Side-chain swaps in a minibinder for an Akkermansia thioredoxin domain-containing protein

A tryptophan in a loop offers its broad aromatic ring at this site on the target, a thioredoxin domain-containing protein from Akkermansia. The site also includes an aspartate, a helix bearing an arginine and a proline, and a largely nonpolar loop.

Target sequence: MKQGLFILVSGLLMAGLTGCDDSSERRARYAEKKPAPRPLERTFDPPKKVLPPAEPKKKAPVWMDYKGEDMRQLTELSGRKVLIVFYAPWSRPATDYVQAVKSYAAAQDGKAFAVLIDADAYPDVARKYGLEAVPLTVLYLEGMKLKEMVGGVSAPRLNELIEQTIRVQ

Starting binder, a helical design of 68 residues: SPAEELVRRVLREKGLEDDPEAFEAYRALYEEGRAQTPDPAIVERRFLLGARGASREWLREILRRRAA

Every structure and every effect on binding described here is a computational prediction, not a measurement.

At the start, helix 3 of the binder supplies R46, which lies against target W90 and forms a salt bridge with target D120, and L49, which rests on target W90, E132 and A133. Binder E32 in helix 2 pairs with target R92, and binder W58 in helix 4 sits against target P93. All swaps are in the binder, and each variant is built from and compared with the current lead, the best design so far.

1. Is the binder predicted to attach better after G53Y? No, it attaches less well. The glycine in helix 3 grazes target A133, V134, P135, G151 and G152, whereas the tyrosine variant cannot be placed reliably on the target. Glycine lets a helix approach a surface closely, and there is probably too little room here for a ring.

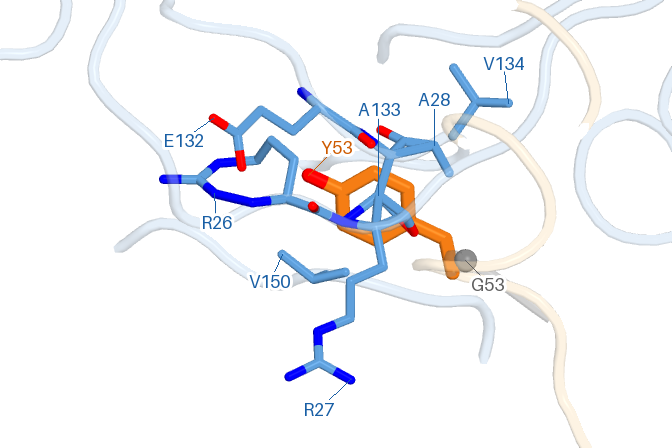
G53Y is overlaid on the earlier pose near target A133, V134 and V150, with the old residue gray, the new one orange and the target's residues blue. In every panel, a dashed line is a polar contact in that particular model; the text goes by what most predictions agree on, which may be fewer bonds.

2. Does G53E leave the predicted affinity intact? No, it drops. The light contact with the same target loops gives way to an uncertain binding position. Glutamate brings both bulk and charge to a mostly nonpolar patch, and either could be the trouble.

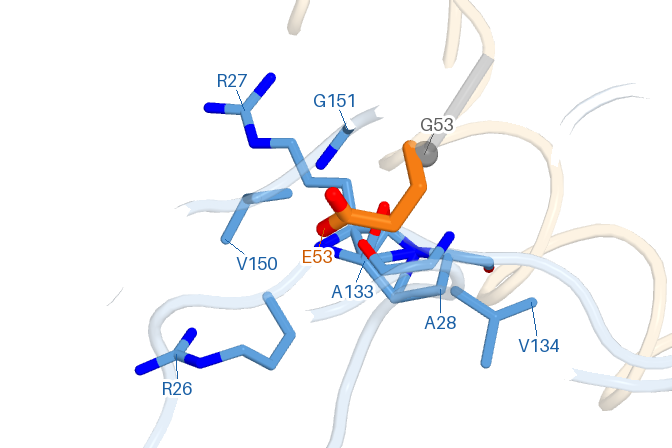
G53E is overlaid on the earlier pose near target A133, V134, P135 and G151.

3. Does F23R push the predicted affinity up or down? Up, and this variant becomes the current lead. Neither phenylalanine nor arginine at this helix 2 position keeps a steady hold on the target. The binder shifts its position on the site, but direct contacts do not explain the gain.

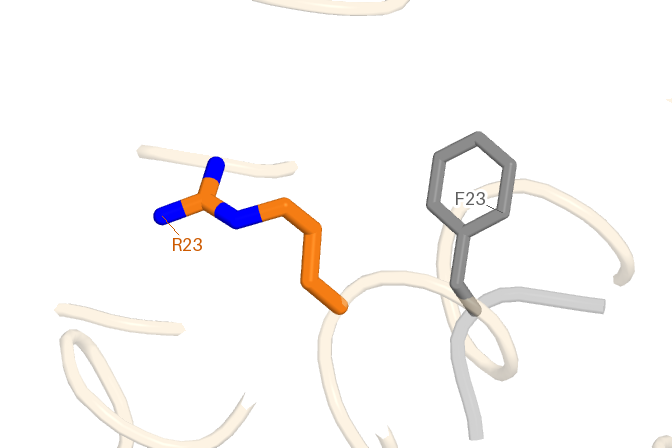
F23R is shown with no target residue close enough to draw.

4. Is the binder expected to be worse than the current lead after L49Y? Yes, much worse. The leucine in helix 3 nestles among target W90, L131, E132 and A133, and its backbone forms a hydrogen bond with that of target V134. With tyrosine, no dependable arrangement emerges. A long, rigid ring may keep the two backbones from meeting.

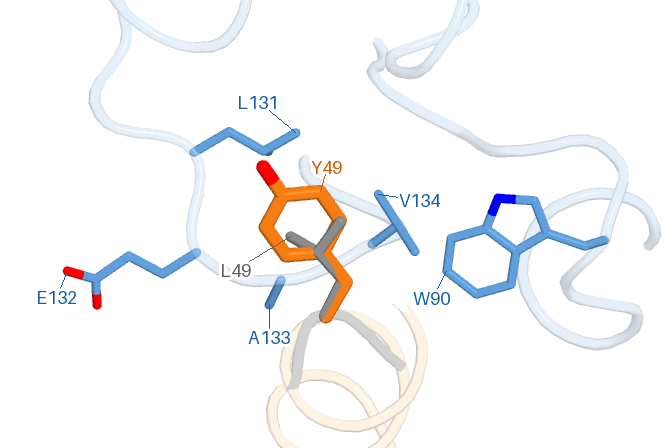
L49Y is overlaid on the earlier pose among target W90, L131, E132, A133 and V134.

5. Does L49F make the modelled binder attach better? No, it attaches less well. Leucine's packing and backbone bond again give way to an uncertain placement. Phenylalanine lacks tyrosine's hydroxyl and costs less, but the loss suggests that this spot selects for shape as well as nonpolar character.

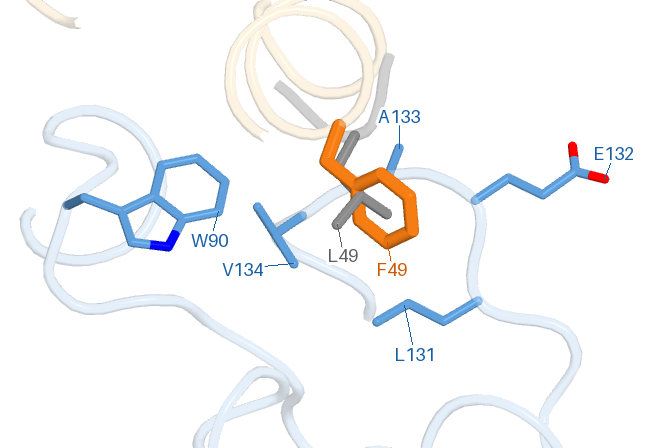
L49F is shown among target W90, L131, E132, A133 and V134.

6. Is the computed affinity unchanged by G33H? No, it actually rises, and the swap joins F23R in the current lead. The glycine in helix 2 has no lasting target contact, while histidine reaches target W90 and lies against it. Covering more of that aromatic surface plausibly accounts for the gain.

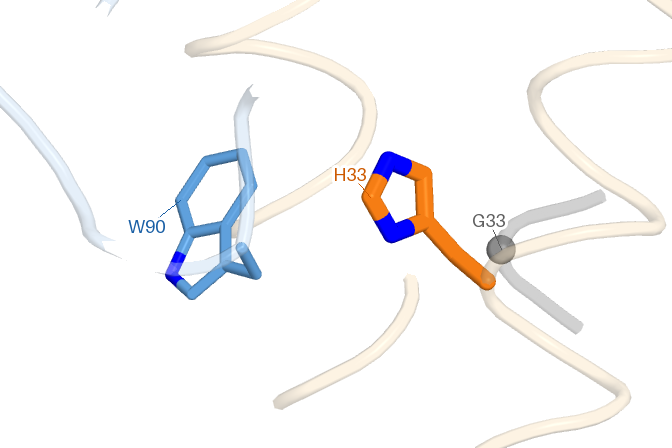
G33H is shown beside target W90.

7. Which way do L48H and G53Y together move the predicted affinity? Sharply down. In the current lead, binder L48 in helix 3 brushes target E132, and binder G53 skims target A133, V134, P135, V150 and G151. The variant has no reliable placement. G53Y is a suspect, having already hurt on its own, but the share due to L48H cannot be separated out.

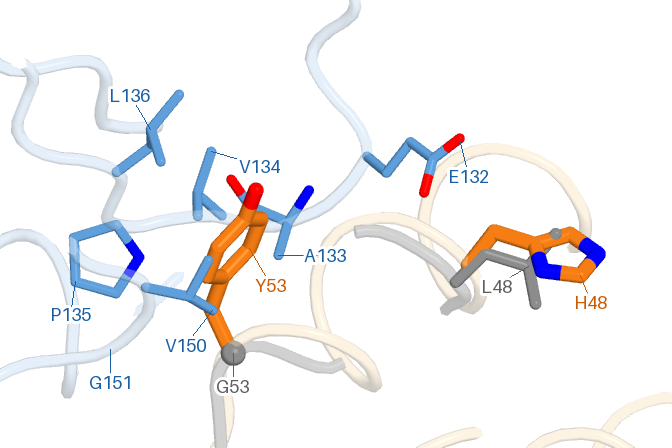
L48H and G53Y are overlaid on the earlier pose near target E132, A133, V134 and V150.

8. Is the W58D variant predicted to be a worse binder than the current lead? No, it binds better, and the swap is kept. Both tryptophan and aspartate at this helix 4 position rest against target P93, so the contacts leave the gain unexplained. A negative charge might suit the neighborhood of target R92, although no salt bridge between them appears.

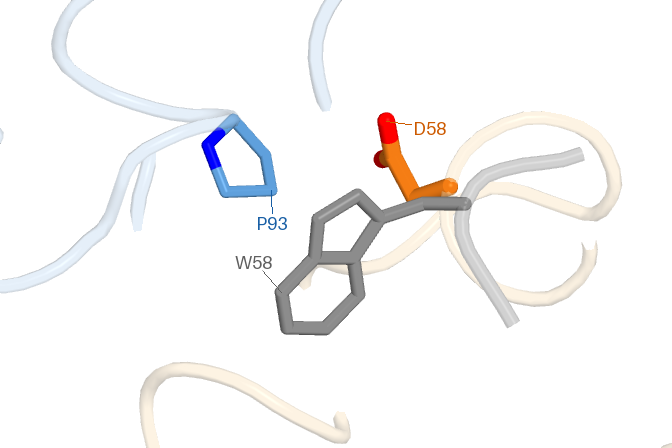
W58D is shown beside target P93.

9. After L49Q, is the binder expected to attach better? No, far less well. Leucine's fit against target W90 and the loop from L131 to V134 is replaced by an unsettled pose. Glutamine is similar in size, which suggests that its polar amide is poorly suited to a spot that shelters a hydrocarbon side chain.

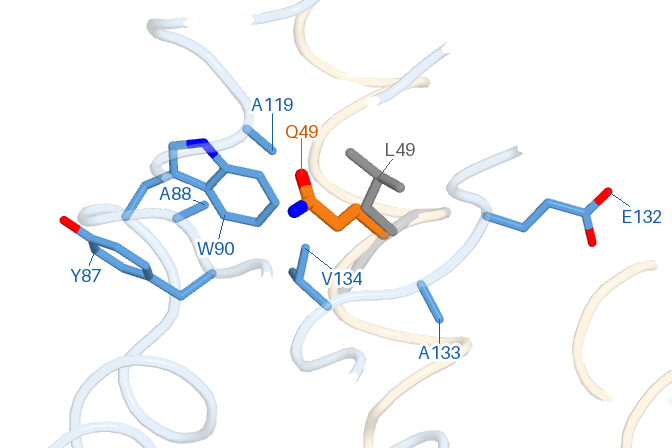
L49Q is overlaid on the earlier pose near target W90, E132, A133 and V134.

10. Does V43L leave the predicted affinity intact? Yes, it is about the same, and the current lead keeps valine. Neither side chain at this helix 3 position makes sustained contact with the target, so one extra carbon presumably changes little at the interface.

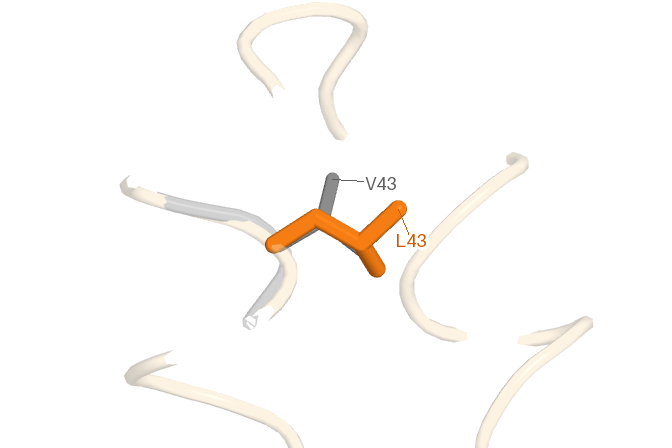
V43L is shown with no target residue near enough to draw.

11. Does R46H push the computed affinity up or down? Neither, it seems, so arginine stays. Arginine lies against target W90 and forms a salt bridge with target D120. Histidine keeps the packing on W90 and makes hydrogen bonds to both residues, apparently a fair substitute for the charge pair.

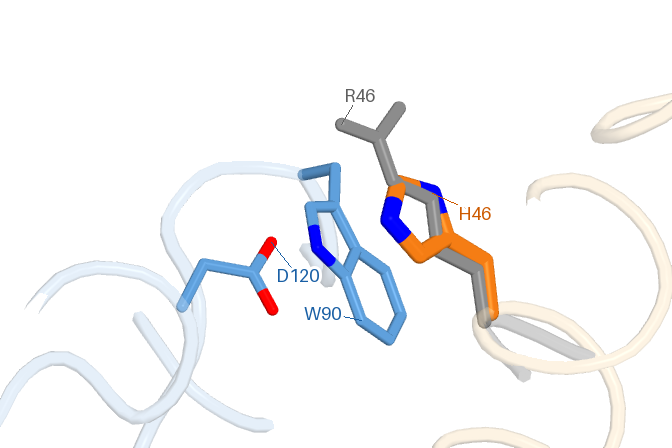
R46H is shown with target W90 and D120.

12. Is predicted binding worse after L49K than in the current lead? Yes, far worse. Where leucine fits against target W90, L131, E132 and A133, lysine leaves the binder without a trustworthy position. Burying a charge is likely to be costly, and the nearby target E132 evidently does not make up for it.

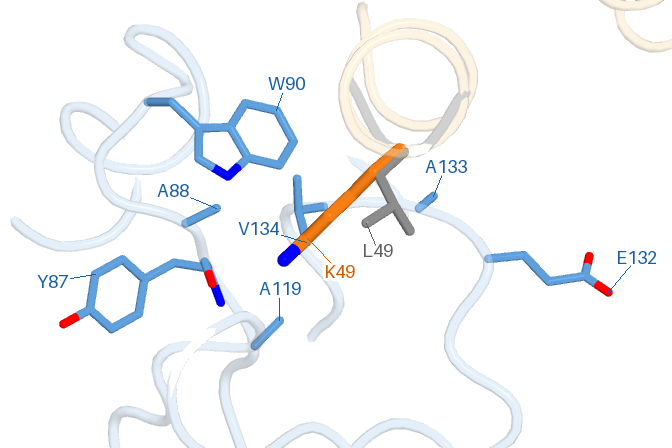
L49K is overlaid on the earlier pose near target W90, E132, A133 and V134.

13. With H33R and R46V together, does the modelled binder attach better? No, much less well. Both original residues touch target W90, and binder R46 also pairs with target D120, whereas the variant yields no convincing complex. Disturbing two partners of the tryptophan may be the cause, but neither swap can be blamed alone.

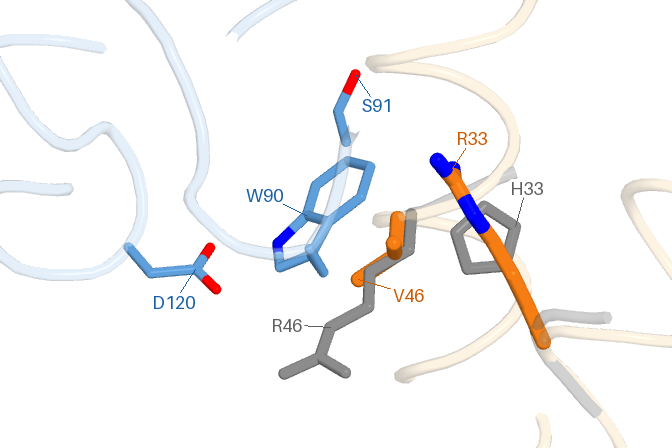
H33R and R46V are overlaid on the earlier pose near target W90, S91 and D120.

14. Is the expected affinity preserved after R46S? No, it falls steeply, and the binder's placement becomes uncertain. Serine can form hydrogen bonds, but it is probably too short to cover target W90 and reach target D120 as arginine and histidine do.

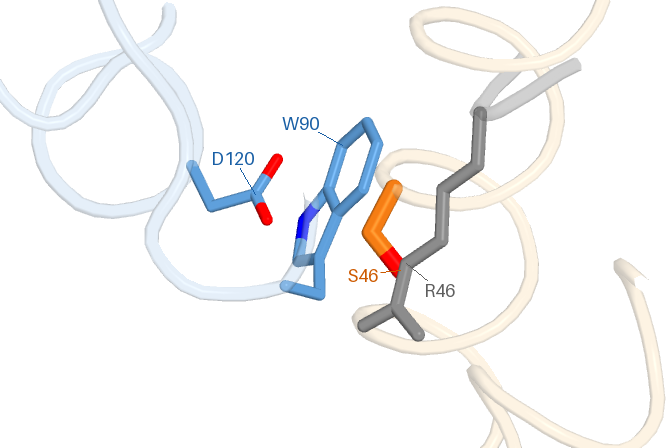
R46S is shown with target W90 and D120.

15. Does G53W send the predicted affinity up or down? A long way down. Glycine lightly touches the target stretches A133 to P135 and V150 to G152, while the tryptophan variant finds no dependable seat. Together with the tyrosine and glutamate results, this points to a shortage of space.

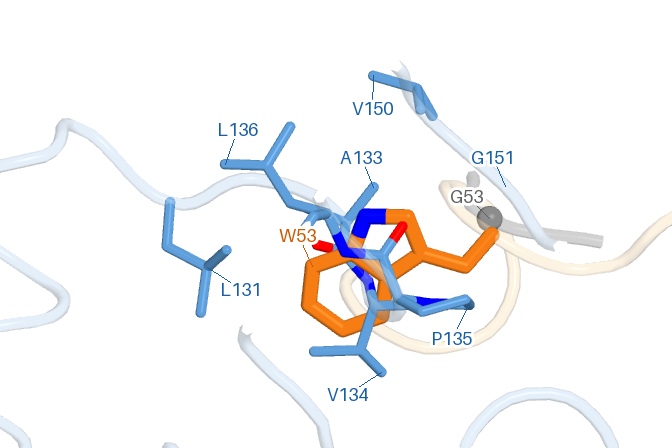
G53W is overlaid on the earlier pose near target A133, V134, P135 and V150.

16. Do Q36S and I42E make a worse predicted binder than the current lead? No, a better one, and both are carried forward. Binder position 36 in helix 2 has no steady target contact before or after. In helix 3, I42 also has none, but E42 sits near the like charge of target D120, and binder R46 loses its salt bridge to that aspartate. These changes look unfavorable and do not explain the gain, which cannot be assigned to either swap.

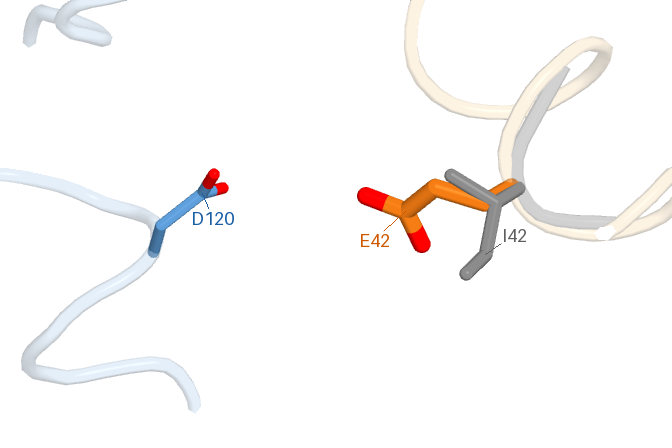
I42E is shown near target D120, with the old binder overlaid on the new pose.

17. Is the binder predicted to attach better after E42I and D58W? No, far less well. Isoleucine removes the like-charge approach to target D120, binder R46 regains its salt bridge, and tryptophan touches target R92 as well as P93. The loss is unexplained by these seemingly better contacts. It agrees with the earlier gains in the opposite direction, though it isolates neither reversal.

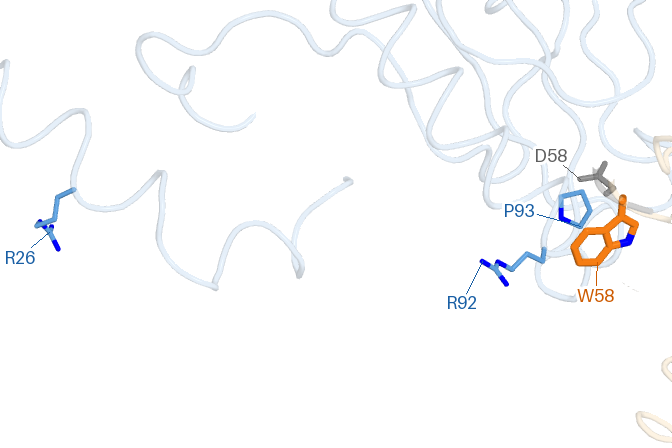
D58W is shown with target R26, R92 and P93.

18. Does G50L leave the computed affinity intact? No, it drops greatly. The glycine in helix 3 only grazes target W90 and V134. Leucine presses against both and against target S91, and binder R46 recovers its salt bridge with target D120. The added bulk may wedge the helix out of its preferred fit, so more contact need not mean a better interface.

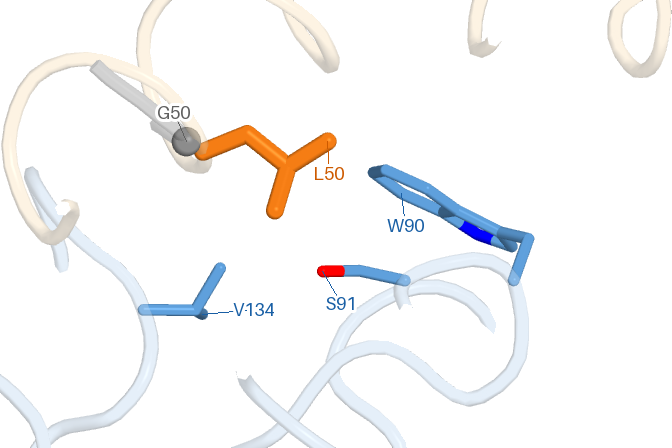
G50L is shown with target W90, S91 and V134.

19. Which way does R46Y push the predicted affinity? Far down. In the current lead, arginine still lies against target W90 even without its salt bridge, while the tyrosine variant cannot be positioned with confidence. Since histidine is tolerated in an earlier lead, the difficulty may be tyrosine's larger ring or different hydrogen-bonding geometry.

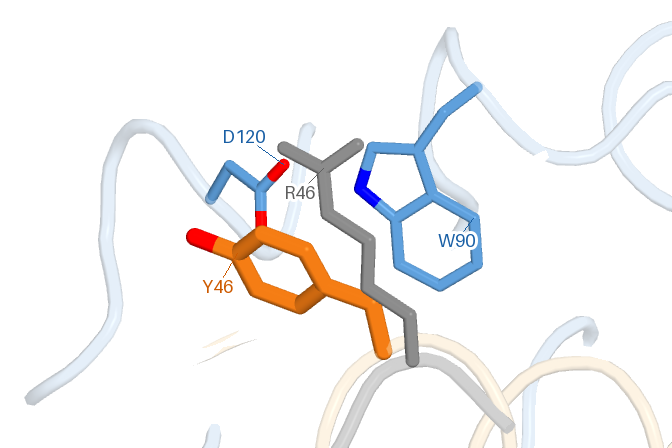
R46Y is shown with target W90 and D120.

The best design overall is variant 16, which carries F23R, G33H, Q36S, I42E and W58D. It is predicted to bind far better than the starting design, and its interface is modelled with confidence.

Final sequence: SPAEELVRRVLREKGLEDDPEAREAYRALYEEHRASTPDPAEVERRFLLGARGASREDLREILRRRAA

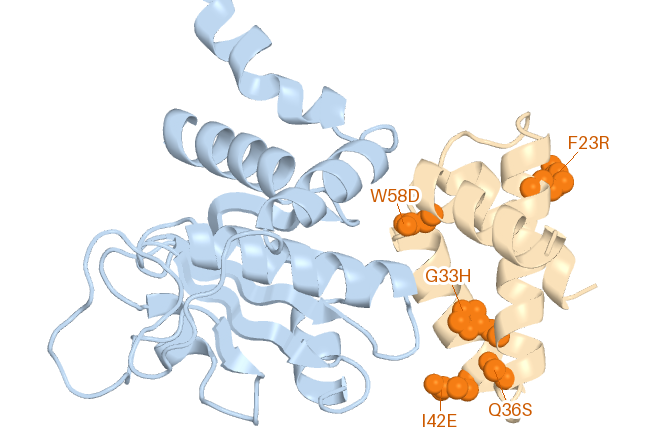
The whole final complex shows the target in pale blue and the binder in pale orange, with side chains that differ from the start as orange spheres.

The predictions favor a binder that surrounds target W90 and brings helix 3 close to the target loop from L131 to P135. Binder L49 is central, combining nonpolar packing with a backbone hydrogen bond to target V134, and it outperforms the aromatic, polar and charged replacements tried. Histidine at binder position 33 adds contact with the tryptophan. Binder position 46 favors arginine, with histidine comparable where tested, over serine or tyrosine. Binder positions 50 and 53 do best as glycine, probably because space is tight.

Around this core, binder R45 forms the final salt bridge with target D120, binder R52 rests on target A133, and aspartate is preferred to tryptophan at binder position 58, beside target P93. The predictions also favor binder R23 and the pair S36 and E42, for reasons the contacts do not reveal. They tolerate like charges, with binder E42 near target D120 and binder R65 near target R92, and a restored salt bridge is no guarantee of improvement. What they warn against most consistently is replacing the central leucine or adding bulk at the two glycines.